Engineer: What is the target?

Analyst: The sulfur carrier protein ThiS from Alphaproteobacteria. Our binder is a nanobody. All structures and binding outcomes here are computed, not measured.

Engineer: The target sequence is: MIIYLNGEERQVPAGTSLPELIGQLELDPRGVAVERNREIVMKSHWDQTILAEGDQLELVQFVGGG

The starting nanobody is: QVKLQESGGGLVQPGGSLRLSCASSVPISRLLIMGWYRQAPGKQRELVAGITVFGDTGYADSVKGRFTISRDDAKNTVFLQMNSLTTEDTAVYYCNAKAPGPRGTEQYWGQGTQVTVSS

Modelled complex:
Amino acid sequence: MIIYLNGEERQVPAGTSLPELIGQLELDPRGVAVERNREIVMKSHWDQTILAEGDQLELVQFVGGG
Amino acid sequence: QVKLQESGGGLVQPGGSLRLSCASSVPISRLLIMGWYRQAPGKQRELVAGITVFGDTGYADSVKGRFTISRDDAKNTVFLQMNSLTTEDTAVYYCNAKAPGPRGTEQYWGQGTQVTVSS
């Protein structure tokens, strides 16, 4: 299925969860904030967030070696 | 439009402490990440510390253990507590916010506050 990640199209398997996407991107979740379809996704809800066709995601993290 | 205003900079002796504040014109609960960057003369701007909307923090190695970033959502303000300052910490410190926008993530910067560590 197709999602939009930070303004770019990305194909992911149907049924991909938000933690699975973060893991595929090899991101450290401690430094990540997520907005889905103009709403912040609370960290406690990440593992119950299943991506849908056409979802617009903004994933933001710290820049640099931190 | 997000406006950020820094305060708390100044002159301090080595080993001293300062607390920087960054007030936001919008609730900081609407900002994905806020942070502090600094730029010394002749150097590139570098990340000092960041904090997510969830309260997760990150620090540059050069300040870890000496600096603490925090947030107060009721005051719409992010703070940087700077302890054990050295002359190497002399820089203009900038507040930054990363927020969602129509064309992706947008960044907003404050005007900067000067921190000078000198005997």

Numbering sequentially along each chain, where is the site?

Analyst: It spans target strand residues A33 to E35, E58 and V60, plus nearby loops and helices. The starting design has no reliable pose.

Engineer: Is L32I, in CDR1, likely to harm binding?

Analyst: Yes, it is predicted to be harmful. It only moves a hydrophobic branch, and neither version docks convincingly, so contacts cannot say why.

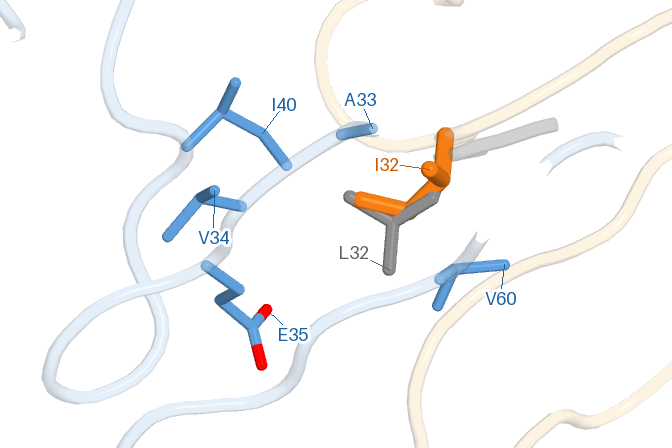
L32I near target A33, E35, I40 and V60, with the old side chain gray, the new orange and the target blue. Each close-up shows one of several predicted models, with close polar atoms joined by dashes; the text counts only contacts that most of the models share.

Engineer: My colleague thinks G58N in CDR2 with T105N in CDR3 binds more poorly. Is that true?

Analyst: The prediction agrees. The binder still has no settled placement, and the two effects cannot be separated.

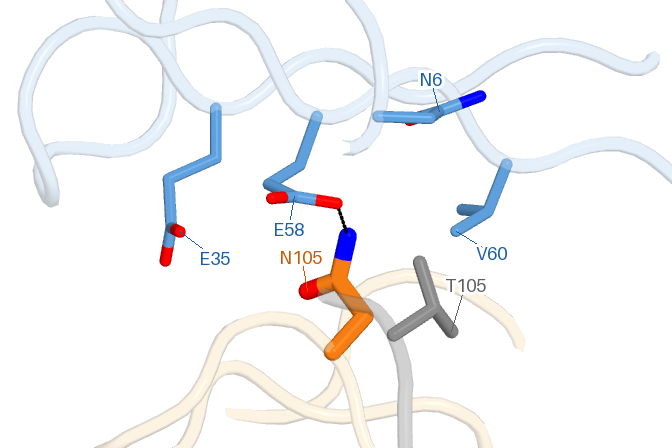
T105N near target N6, E35, E58 and V60.

Engineer: Do L31Q, I51V and G104R, one in each CDR, weaken or strengthen the association?

Analyst: They are predicted to strengthen it, giving a new lead with a credible pose. Binder R104 forms a salt bridge with target E58, hydrogen-bonds to the N6 backbone and rests against N6 and G7. Binder Q31 has no consistent contact and V51 only grazes target F62. The arginine is the likeliest contributor, though this round does not isolate it.

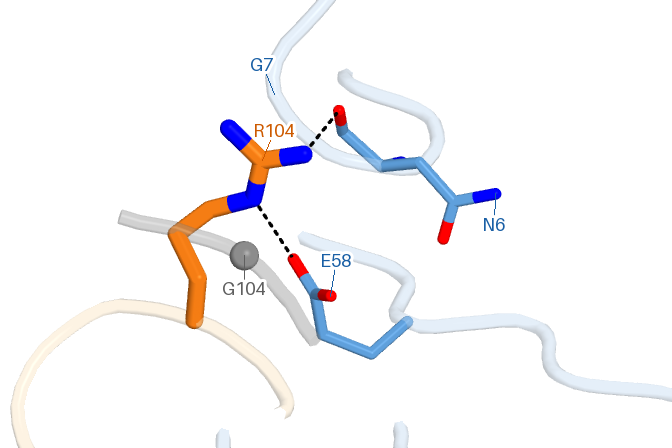
G104R with target N6, G7 and E58.

Engineer: Should G50D, in CDR2, count as a gain of binding?

Analyst: No, a large loss is predicted. The glycine just brushes target F62, and with aspartate the pose becomes uncertain. There may be little room for a side chain beside that ring.

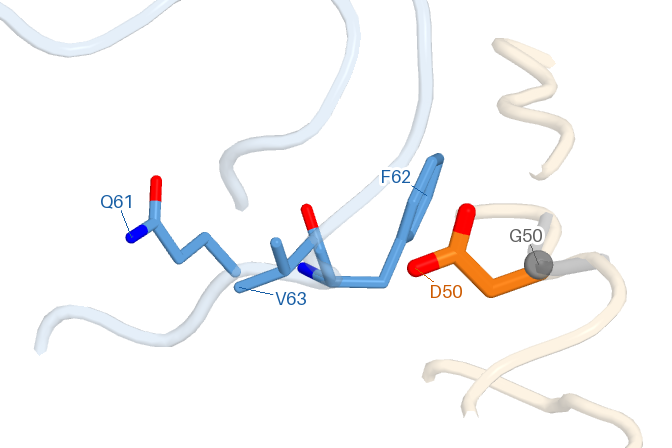
G50D laid onto the earlier pose, near target Q61, F62 and V63.

Engineer: Is L32F likely to be harmful?

Analyst: Yes, very harmful in the model. The leucine fits against target A33, I40 and V60, while phenylalanine leaves no dependable pose. The ring is probably too bulky.

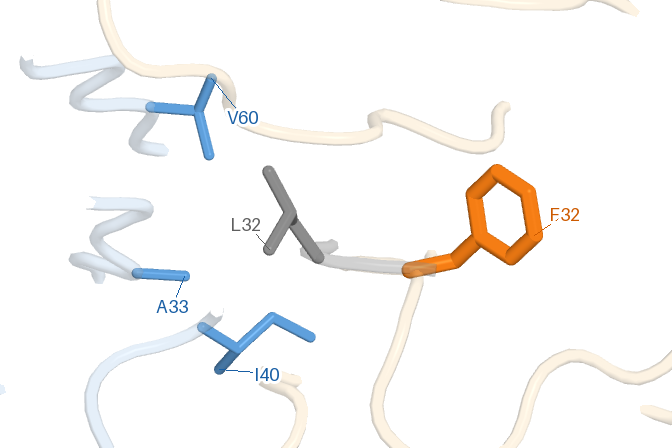
L32F laid onto the earlier pose, near target A33, I40 and V60.

Engineer: Would V53Y in CDR2 with R103Q in CDR3 bind more poorly than the current lead?

Analyst: Yes, as computed, and the docking turns unreliable. Binder V53 only skims target A33 and I40, and R103 skims R38 and E58. Such light contacts do not explain the loss.

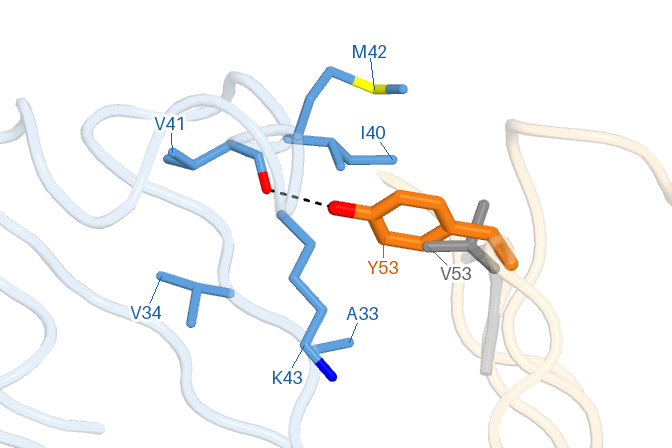
V53Y near target A33, I40 and K43.

Engineer: Does R104A weaken or strengthen the association?

Analyst: It is predicted to weaken it, leaving the pose in doubt. Alanine can supply neither the salt bridge to target E58 nor the side-chain bond to the N6 backbone. This supports the arginine as an anchor.

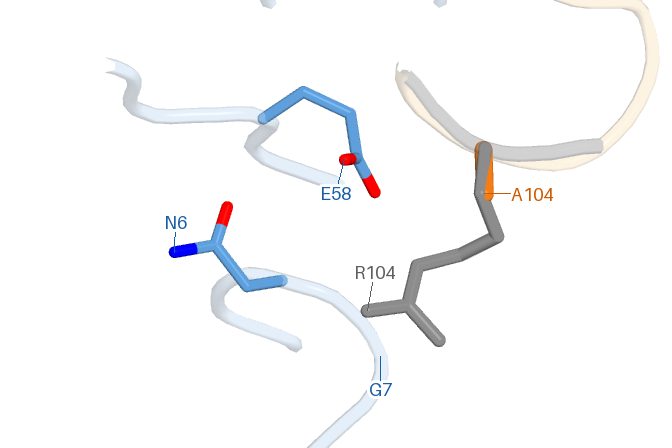
R104A laid onto the earlier pose, near target N6, G7 and E58.

Engineer: Is I33Q, in CDR1, a gain-of-binding variant?

Analyst: No, it loses predicted binding. The isoleucine lies against target V60, Q61 and F62, and glutamine yields no trustworthy pose. A polar amide probably suits this largely hydrophobic patch less well.

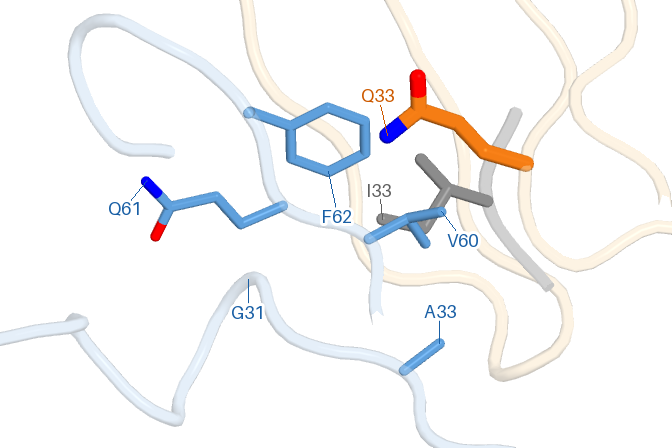
I33Q near target V60, Q61 and F62.

Engineer: Are G50Y and Y59R in CDR2, with G101L in CDR3, likely to be harmful?

Analyst: Yes, severely so in the prediction, with no clear docking. In the current lead, binder G50 and G101 lightly touch target F62 and R38 respectively, and Y59 shares a backbone hydrogen bond with target G65. Crowding at the glycines is plausible, but no single change can be blamed.

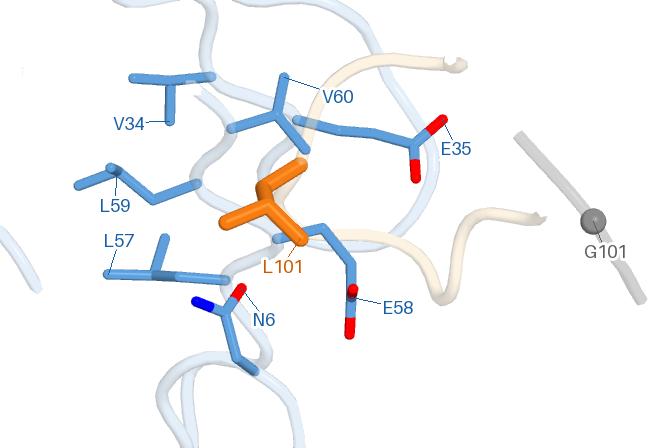
G101L laid onto the earlier pose, near target E35, E58 and V60.

Engineer: Is my colleague correct that F54Y, in CDR2, binds more poorly?

Analyst: No, it is predicted to bind far more strongly and becomes the current lead. The ring keeps its contacts with target A33, M42, K43 and W46, trading I40 for V41. The tyrosine adds hydrogen bonds to W46 and the backbones of V34 and V41, so its hydroxyl apparently satisfies polar groups that phenylalanine cannot. Elsewhere, binder L32 gains contact with target E35, while binder K98 leaves V60.

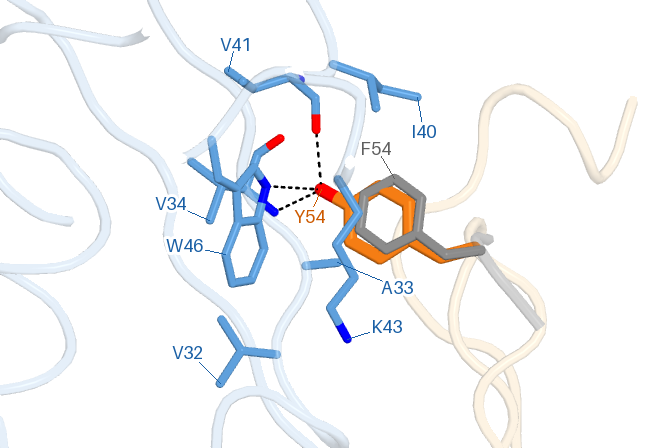
F54Y with target A33, V34, V41, K43 and W46.

Engineer: Does T105F weaken or strengthen the association?

Analyst: It weakens the modelled association. Phenylalanine keeps the backbone bond to target E58 and the contact with V60, but lacks threonine's side-chain bond to E58. Neighbouring binder R104 gains a backbone bond to E58 yet loses its N6 bond and G7 contact. A small hydroxyl seems to suit this acidic spot better.

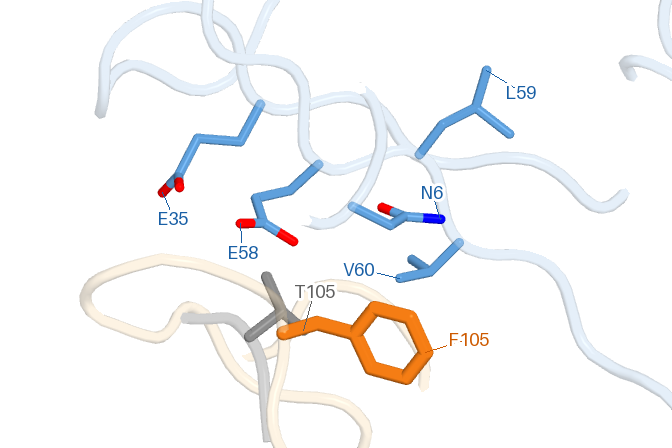
T105F with target E35, E58 and V60.

Engineer: Does R103K gain binding?

Analyst: No, it is predicted to be about neutral, so the current lead stays. Both positive side chains merely graze target R38.

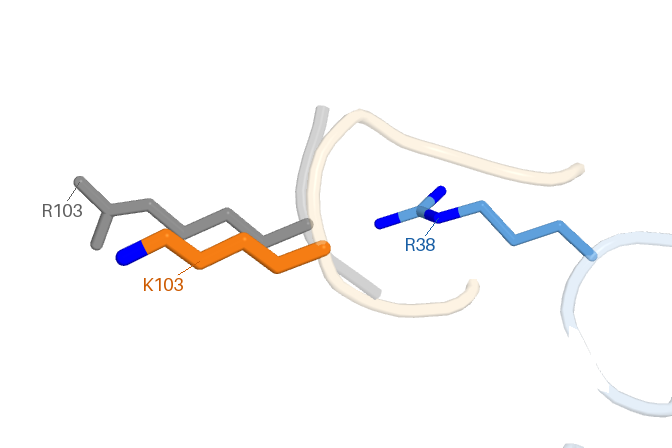
R103K beside target R38.

Engineer: Is R30N, in the binder's CDR1, likely to be harmful?

Analyst: No, likely neutral, and it is not kept. Either residue only brushes target I40, so the charge appears to matter little.

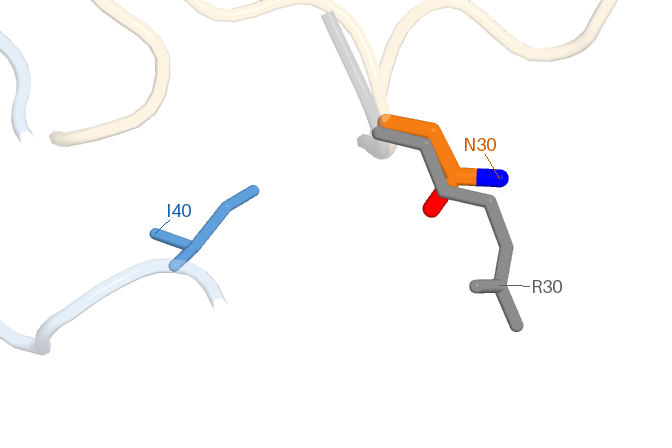
R30N beside target I40.

Engineer: Would I33Q with T52N in CDR2 and G101S bind more poorly?

Analyst: Yes, far more poorly in the prediction. Binder position 33 keeps target F62 but loses V60 and Q61, and position 52 swaps G31 and F62 for A33. Position 101 gives up a backbone bond to target R38 and just skims E58. Binder R104 also loses N6, and L32 loses I40. The result fits the earlier I33Q round, but all three changes may contribute.

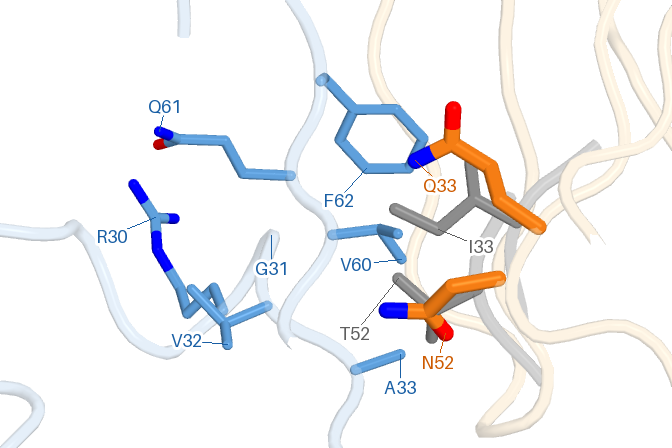
I33Q and T52N with target A33, V60, Q61 and F62.

Engineer: Does L32S weaken or strengthen the association?

Analyst: It strengthens the predicted association and becomes the current lead. Serine gives up target A33 and I40, keeps E35 and V60, and adds a hydrogen bond to E35. Binder P100 now settles against target R38 and I40, and K98 regains V60, though binder L47 and T52 each lose a contact and T105 loses a backbone bond. A small donor probably suits the carboxylate and leaves room for CDR3.

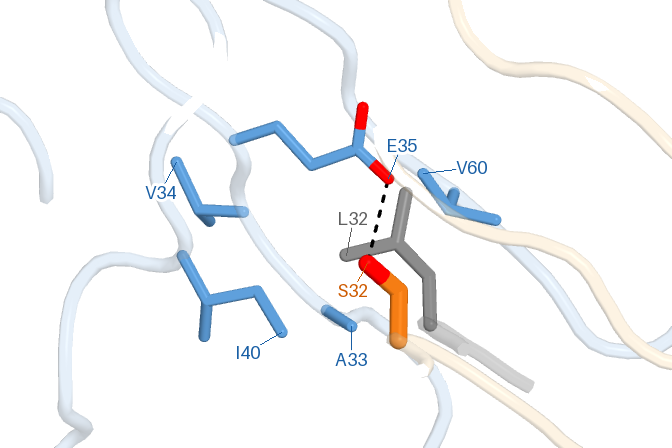
L32S with target A33, E35, I40 and V60.

Engineer: Should S32T and I33Y, with D56P in CDR2, count as a gain?

Analyst: No, predicted binding falls sharply and the pose becomes unreliable. Proline removes binder D56's salt bridge to target K43 and constrains the loop. The other changes add bulk beside target E35 and the V60 to F62 patch. Any of them could be responsible.

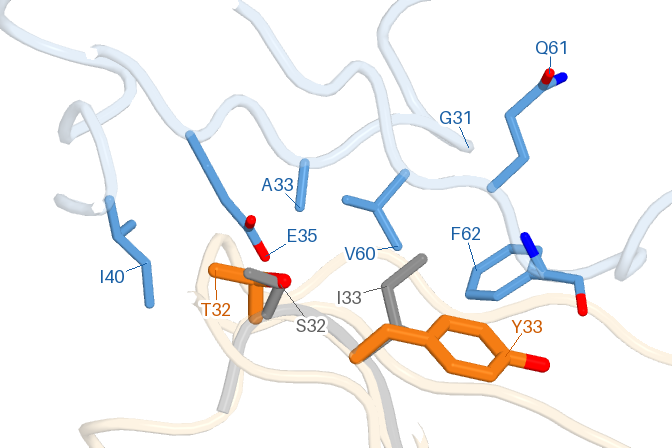
I33Y and S32T laid onto the earlier pose, near target E35, V60 and F62.

Engineer: Are I28L in CDR1 and G58E likely to be harmful?

Analyst: No, likely beneficial, and both enter the current lead. Binder position 28 has no lasting target contact either way. Binder E58 lies against target F62, which glycine hardly reached. That packing may help, but neither change is tested alone.

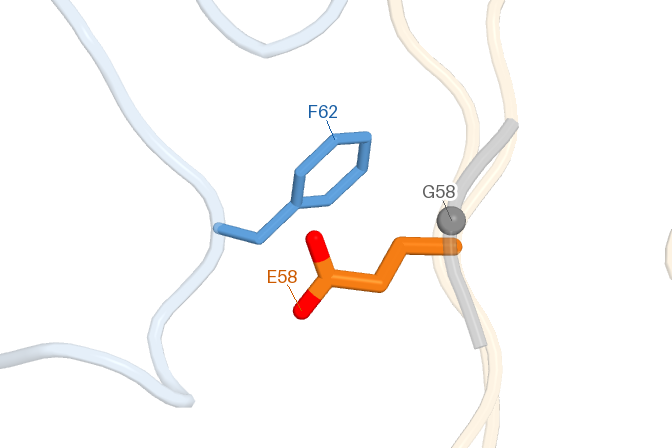
Binder G58E beside target F62.

Engineer: Would D56S with R104V bind more poorly?

Analyst: Yes, much more poorly as computed, with no convincing pose. Binder D56 touches target R30 and pairs with K43, while R104 pairs with target E58 and bonds to N6. Losing both salt bridges at once probably explains the drop.

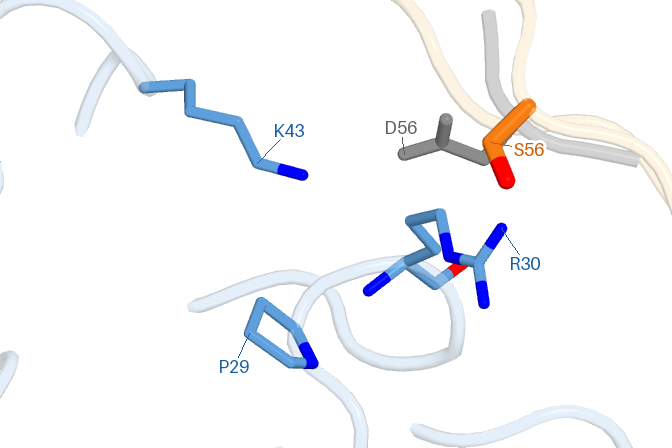
D56S laid onto the earlier pose, near target P29, R30 and K43.

Engineer: Which design is best overall?

Analyst: The one carrying I28L, L31Q, L32S, I51V, F54Y, G58E and G104R. It has a confidently modelled interface and is predicted to bind far better than the start.

Its sequence is: QVKLQESGGGLVQPGGSLRLSCASSVPLSRQSIMGWYRQAPGKQRELVAGVTVYGDTEYADSVKGRFTISRDDAKNTVFLQMNSLTTEDTAVYYCNAKAPGPRRTEQYWGQGTQVTVSS

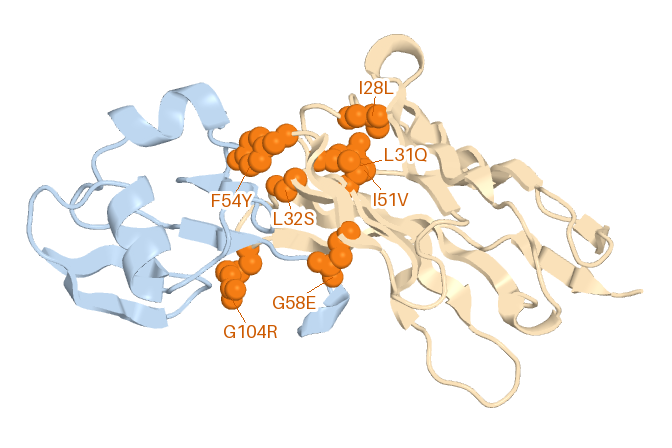
The final complex, with the target pale blue, the binder pale orange and side chains differing from the start as orange spheres.

Engineer: What does this target want from a binder?

Analyst: The predictions favor tyrosine at binder position 54, packing by target W46 and bonding to it and the nearby backbone. They favor arginine at 104 for target E58 and N6, and small hydroxyl residues at 32 and 105, serine and threonine respectively, for target E35. Hydrophobic binder I33 covers target V60 to F62, supported by binder T52, E58 and K98, while P100 rests on target R38 and I40. Aspartate at binder 56 complements target K43, though it is never changed alone.

Binder positions 30 and 103 tolerate the substitutions tried. The predictions argue against rings at 32 or 105, glutamine at 33, replacing glycine 50, and giving up the salt bridges.